Client: Which surface of the target does the binder cover?

Consultant: The target is a response regulatory domain-containing protein from the Bacteroidota/Chlorobiota group. The binder, a helical minibinder of 71 residues, covers one exposed helix and the strand beside it. All the structures and effects here are computed, with each predicted complex assessed at its interface; nothing is measured.

Client: These are the sequences.

Target: MKMKNILFYSPDLSFCASVLMYFEKKYAVTTTNDFHQIEVFLKNSEFDMLILDSQPNEKIEQLICNIRPIPIIMTYVFTRNILTLESQIRSHVNAILYKPFDFEEMSGKIDILMAN

Starting binder: NFAGLSIREKLRHVLEQVLPQFLKEISEGLEEDIIEKEFRKHFSKYLGDEALNEAWEFFREIFREYLRKLQ

This is the structural model for those sequences.
Amino acid sequence: MKMKNILFYSPDLSFCASVLMYFEKKYAVTTTNDFHQIEVFLKNSEFDMLILDSQPNEKIEQLICNIRPIPIIMTYVFTRNILTLESQIRSHVNAILYKPFDFEEMSGKIDILMAN
Amino acid sequence: NFAGLSIREKLRHVLEQVLPQFLKEISEGLEEDIIEKEFRKHFSKYLGDEALNEAWEFFREIFREYLRKLQ
């Protein structure tokens, strides 16, 4: 009965702290607010999932195309001006959660992806 | 090594990074009620009232410890 390891990226420290609090007894969460640390963490530890709190952009696309295949959830605000980048990322991302959402919605997506 | 820390240790590490960011944003001085207002402003986006109060109590001790080290 081994806790799943989740790497959570957000530039918002309050979001990082809130994720740690919410999932305290359910998942082993590691957070970073530094985009460049994502690959460092992925190389140095084994993670079962990556959660990226970021609008789609070229750096995100490069990251998700170049890492080992693990489940990826992205969280961001939907806007029409990101549709092209969103369509390019969808082949590499397992779920998208559009803000606003609550932690129950996030937990449900994590549970579904981890069951497989 | 952050990944090897307990959840409480990870949370403390993250909250310790929050404090210097608040100090840069606050021009009014280091009063606890001002820090509380800034904390609740940022964290209420994610936390309901009970969790927010618990988080504030934890952060408040970090802030008070910082103030003691300034003496």

Each mutant is compared with the reference, the best design so far. What do I7Y and L15F do to the starting binder?

Consultant: Predicted binding is greatly improved, and this mutant becomes the reference. In the binder's helix 1, I7 meets only target E24, whereas Y7 also lies against L20 and M21. Binder L15 grazes target A17, while F15 rests on A17 and M21. The rings probably cover this hydrophobic patch better, though their shares cannot be separated.

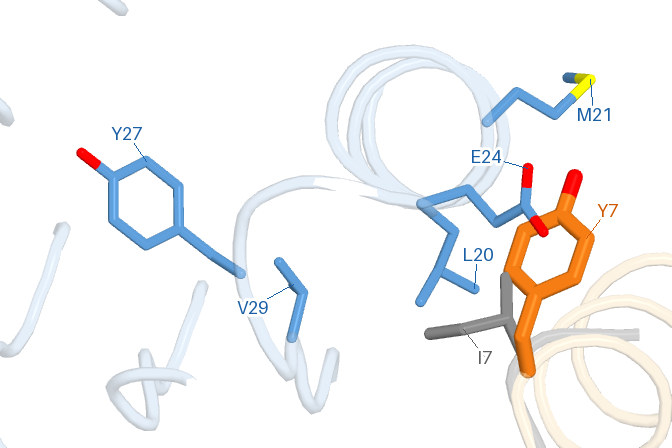
I7Y beside target L20, M21 and E24, with the old side chain gray, the new one orange and target residues blue. These views use one predicted model apiece and draw its polar contacts as dashes; the description keeps to bonds found in a majority of the models.

Client: What about K24R with I62V?

Consultant: Predicted binding is essentially unchanged, so the reference stays. Neither binder position, in helices 1 and 3, holds a lasting contact with the target before or after these conservative edits.

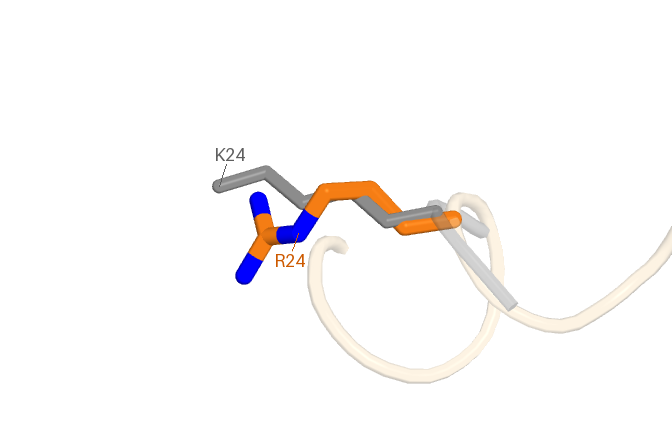
K24R, with no target residue near enough to be drawn.

Client: And F43Q with K45R?

Consultant: Predicted binding is sharply reduced, and both are discarded. F43, in the binder's helix 2, covers target S14, A17 and M21; glutamine trades that for a hydrogen bond to S18, probably poor compensation for a buried ring. In the following loop, R45 gives up the faint contact of K45 with target D12, and binder Y46 loses its hydrogen bond to D12.

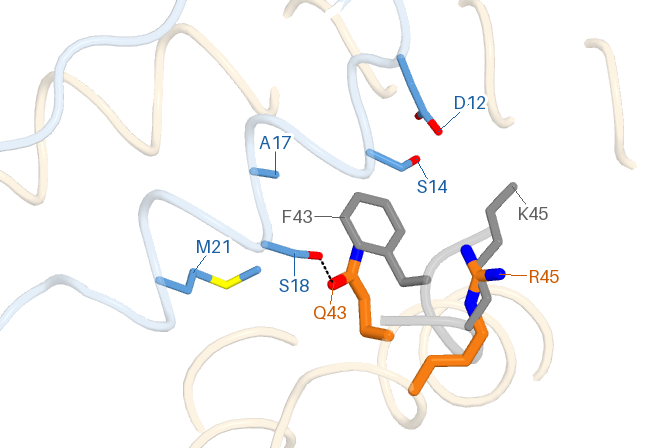
F43Q and K45R near target D12, S14, A17, S18 and M21.

Client: How do V18I and A51M fare?

Consultant: They improve predicted binding and join the reference. Binder I18, in helix 1, sits against target L13 as valine does. In helix 3, A51 has no stable contact, but M51 reaches target M21 and Y22. That added hydrophobic contact is a plausible cause, although the isoleucine may help too.

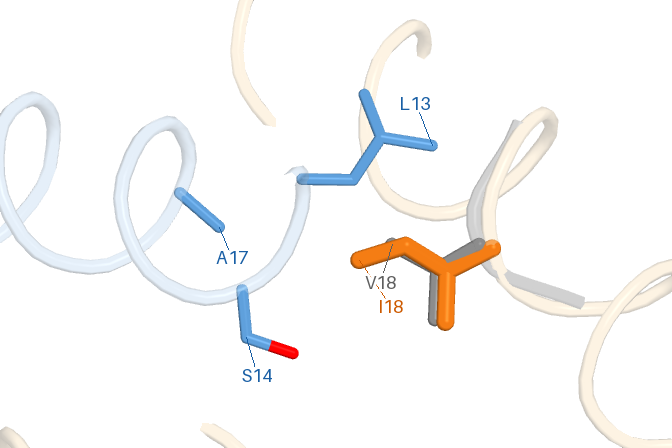
V18I beside target L13, S14 and A17.

Client: Suppose the edits are F43I and M51N.

Consultant: Predicted binding is then greatly reduced, and the reference stands. Binder I43 keeps target S14 but misses A17, which the phenylalanine covers. The shorter, polar N51 lets go of target M21 and Y22. Binder F15 and L47 pick up M21, apparently without making up for those losses.

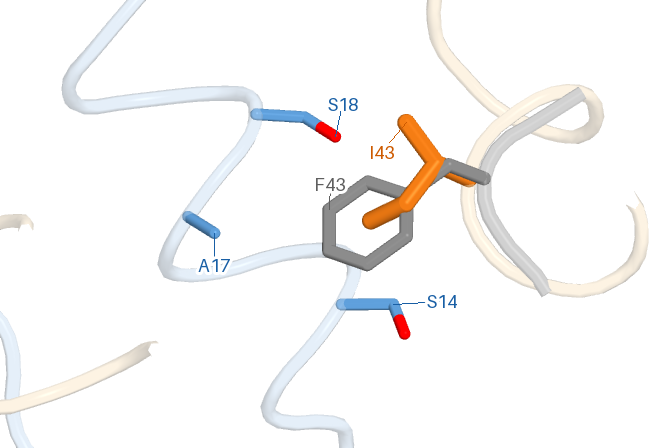
F43I near target S14, A17 and S18.

Client: What comes of I18M with L47Y?

Consultant: This pair leaves predicted binding much reduced and is dropped. Binder M18 adds target S14 to its L13 contact. Loop residue L47 rests on target S18; tyrosine also hydrogen-bonds to that serine and reaches M21. However, binder F43 comes off target A17, and binder Y46 no longer lies against D12. The larger ring may be crowding its neighbors.

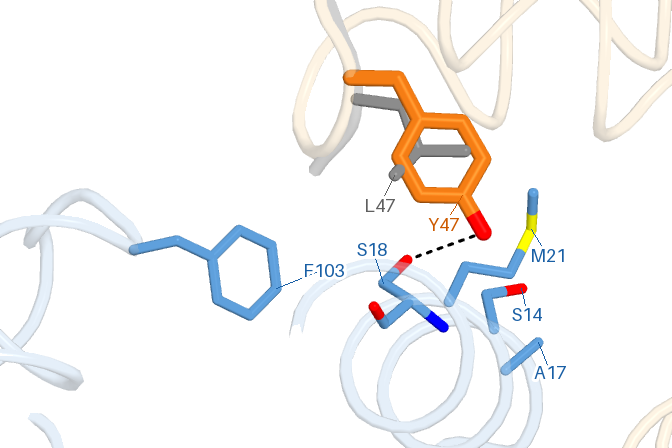
L47Y among target S14, A17, S18, M21 and F103.

Client: And Q21L with L47W?

Consultant: Predicted binding is reduced, so neither is kept. Binder position 21, in helix 1, only brushes target L13 with either side chain. W47 goes beyond leucine's S18 contact, adding target A17, M21 and a hydrogen bond to S18. Again binder F43 loses A17 and binder Y46 loses its hold on D12, which suggests that a large ring here gains contacts at their expense.

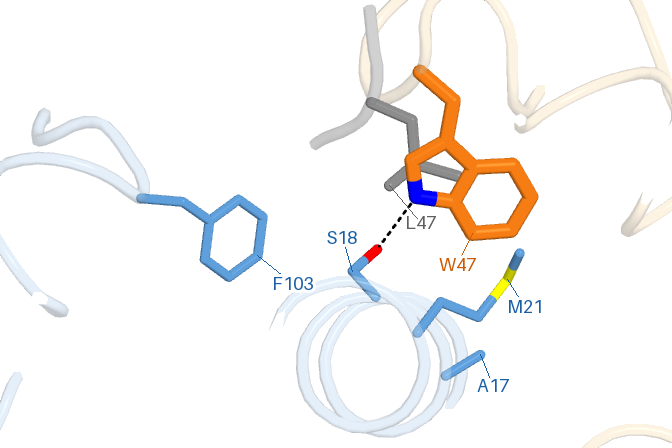
L47W near target A17, S18, M21 and F103.

Client: What happens with A3L and K10N?

Consultant: There is a large reduction in predicted binding, and the reference is retained. In the binder's opening loop, L3 settles against target S45, which alanine only skims. K10, in helix 1, lies along target L20 and hydrogen-bonds to T30 and the backbone of V29. N10 keeps L20 but loses those bonds, probably because it is too short to reach the strand.

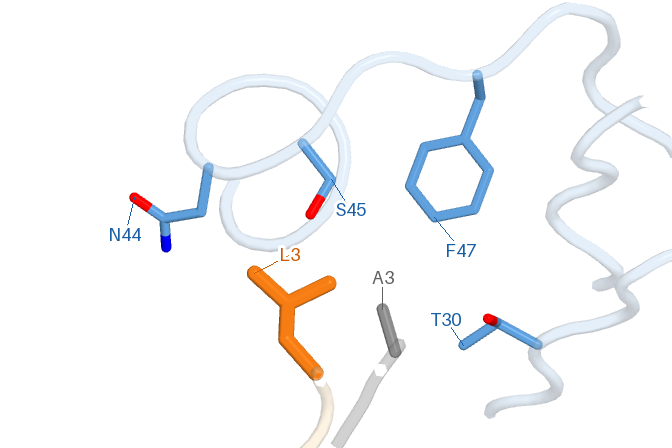
A3L near target T30, N44, S45 and F47.

Client: How about N1K with M51G?

Consultant: Predicted binding is reduced, and both are set aside. At the binder's tip, N1 scarcely meets target N44 and S45, while K1 leans on N44 and hydrogen-bonds to its backbone. G51 gives up methionine's contact with target Y22 and only grazes M21. That loss, perhaps with glycine destabilizing the helix, seems to outweigh the new bond.

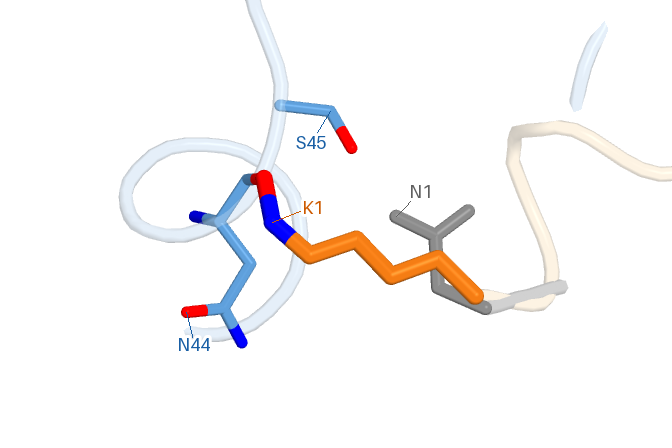
N1K beside target N44 and S45.

Client: What do L11S and E54R do?

Consultant: They leave predicted binding strongly reduced, so the reference holds. L11, in the binder's helix 1, covers target A17, L20 and M21; serine hardly reaches the latter two. In helix 3, E54 just skims target M21, and R54 forms a salt bridge with target E24. A charge pair at the rim probably cannot replace a central hydrophobic side chain.

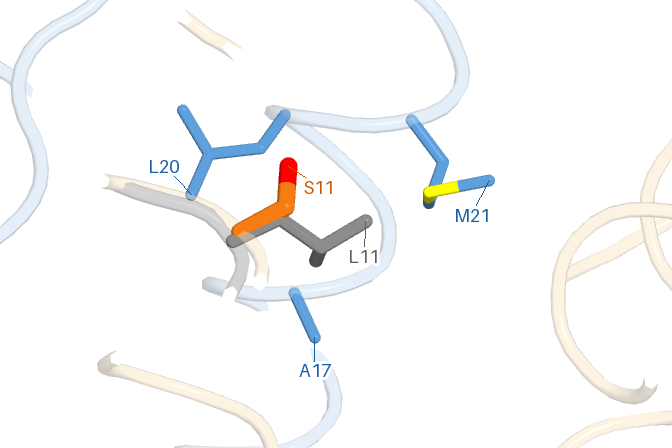
L11S facing target A17, L20 and M21.

Client: And F2V with I18S?

Consultant: Predicted binding is reduced, and neither is adopted. F2, in the binder's opening loop, spans target T30 and F41, but valine keeps only F41. Binder S18 still meets target L13, though a small polar side chain presumably shields that leucine less well than isoleucine does.

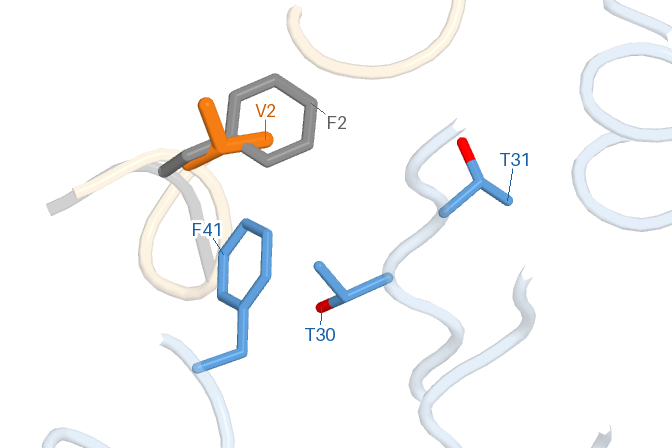
F2V near target T30, T31 and F41.

Client: What about A3Y, Y7W, F15V and F43D together?

Consultant: Predicted binding is greatly reduced, and all are discarded. The mutant has no reliably modelled placement on the target, so its contacts cannot be read. It alters binder rings that cover target S14, A17, L20 and M21, and enlarges the lightly engaged binder A3. A charge in place of F43 could be costly, but no single edit can be blamed.

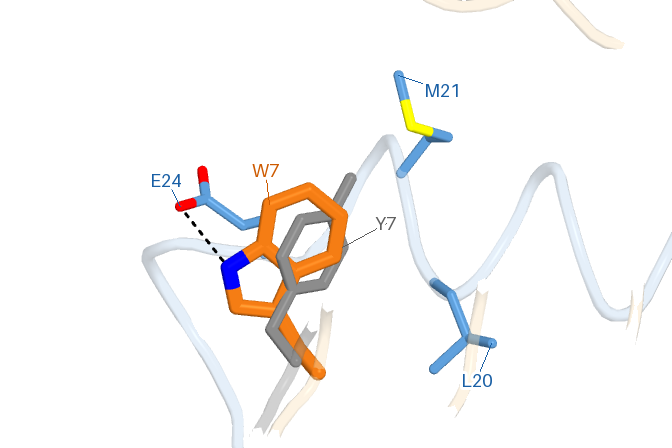
Y7W near target L20, M21 and E24.

Client: And F2I, F22L, K45P and E50K together?

Consultant: Predicted binding is improved, and this mutant is the new reference. Binder I2 keeps the phenylalanine's contacts with target T30 and F41, and binder A3 now rests on F41 too. Binder positions 22 and 50 have no persistent target contact either way, and P45 drops lysine's faint touch on target D12. The contacts explain little of the gain; proline might stiffen its loop, but that is conjecture.

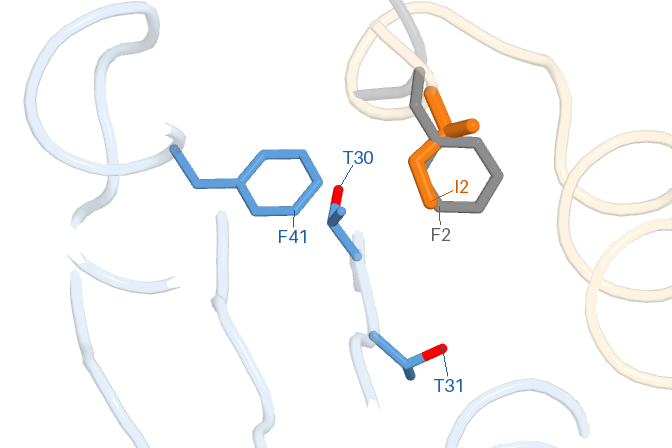
F2I beside target T30, T31 and F41.

Client: How does V14W with L47Q compare?

Consultant: Predicted binding is heavily reduced, so the reference stays. V14, in the binder's helix 1, sits on target L13 and A17. Tryptophan adds C16, T31, T32 and N33, with a hydrogen bond to T31. Binder Q47 keeps leucine's contact with target S18 and adds a hydrogen bond. Yet binder N1 loses its bond to target S45, and binder K10 its bond to the V29 backbone. The bulky tryptophan may push helix 1 out of place.

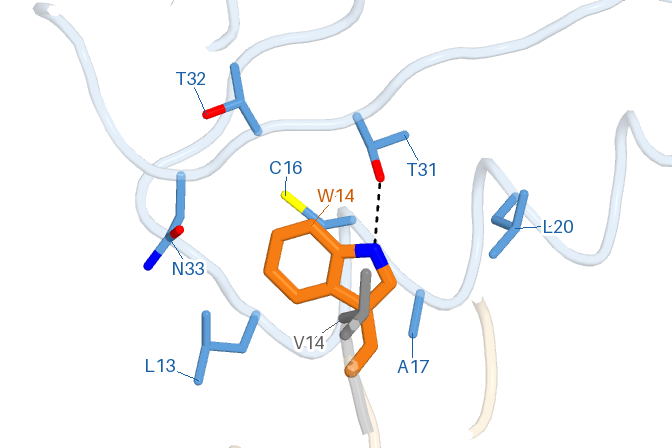
V14W among target L13, C16, A17, T31, T32 and N33.

Client: What follows from Y7L and M51Y?

Consultant: Reduced predicted binding, and neither goes forward. Binder L7 keeps target L20 and E24 but loses M21. Binder Y51 makes only glancing contact with target M21 and Y22, where methionine fits closely. Both edits uncover M21, which may account for the result.

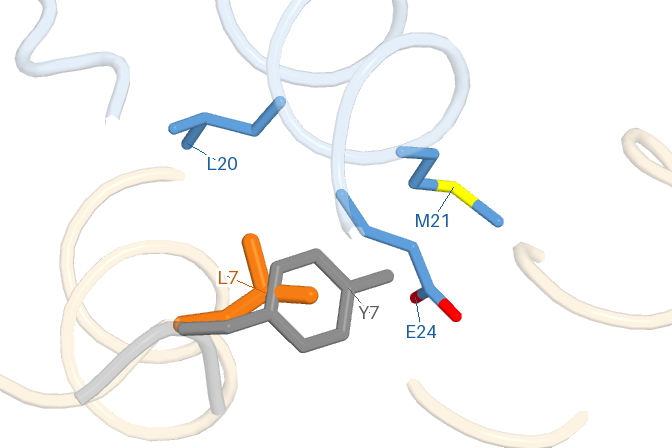
Y7L beside target L20, M21 and E24.

Client: And Y7R with K10H?

Consultant: Predicted binding is reduced here, leaving the reference in place. Binder R7 leaves target L20 and M21, lying against E24 and A28 and hydrogen-bonding to the backbones of E24 and Y27. Binder H10 keeps target L20 but exchanges lysine's bonds to V29 and T30 for one to T31. The new polar contacts seem worth less than those they replace.

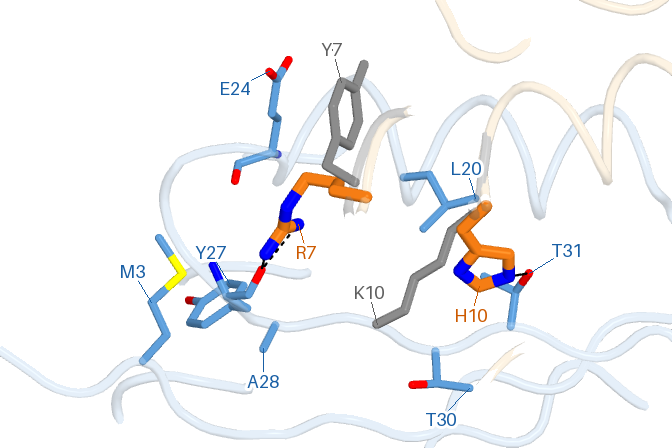
Y7R and K10H near target L20, E24, Y27, A28, T30 and T31.

Client: What about Y7K with A55Y?

Consultant: Predicted binding is markedly reduced, and both are dropped. Like arginine, binder K7 abandons target L20 and M21 and bonds to the backbones of E24 and Y27. In helix 3, A55 rests on target M21; tyrosine keeps that contact and hydrogen-bonds to E24 and the M21 backbone. Meanwhile binder I2 loses target T30 and binder V14 loses L13, suggesting that the binder shifts.

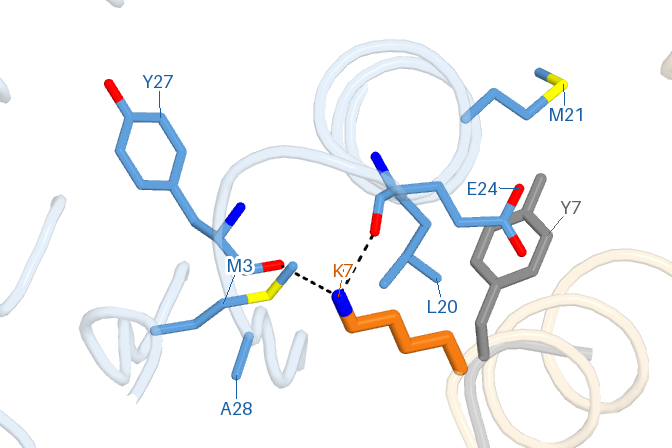
Y7K near target L20, M21, E24, Y27 and A28.

Client: Which design is best overall?

Consultant: The current reference, carrying F2I, Y7 and F15 from I7Y and L15F, and also V18I, F22L, K45P, E50K and A51M. Its predicted binding is greatly improved over the start, and its interface is modelled with confidence.

Final binder: NIAGLSYREKLRHVFEQILPQLLKEISEGLEEDIIEKEFRKHFSPYLGDKMLNEAWEFFREIFREYLRKLQ

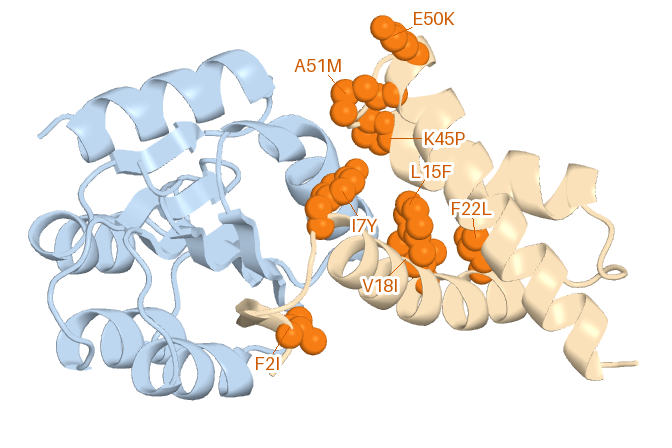
The final complex, with the target pale blue, the binder pale orange and side chains that differ from the start as orange spheres.

Client: So what does this target want from a binder?

Consultant: The predictions favor close hydrophobic coverage of its exposed helix, with the caveat that every mutant combines edits. Binder Y7, L11, F15 and F43 cover the patch around target A17, L20 and M21. The aliphatic V14 and I18 suit target L13, while flexible M51 and small A55 fit against target M21.

At the edges, the predictions favor a long K10 bonding to target V29 and T30, and a hydrophobic position 2 spanning T30 and F41. They also favor a modest L47 on target S18, leaving room for binder Y46, which bonds to target D12 but is never varied.

They disfavor small or polar replacements at binder positions 11, 43 and 51, positive charges at 7, and large rings at 14, 47 and 55. Extra hydrogen bonds or a salt bridge do not appear to pay when the existing hydrophobic fit is disturbed.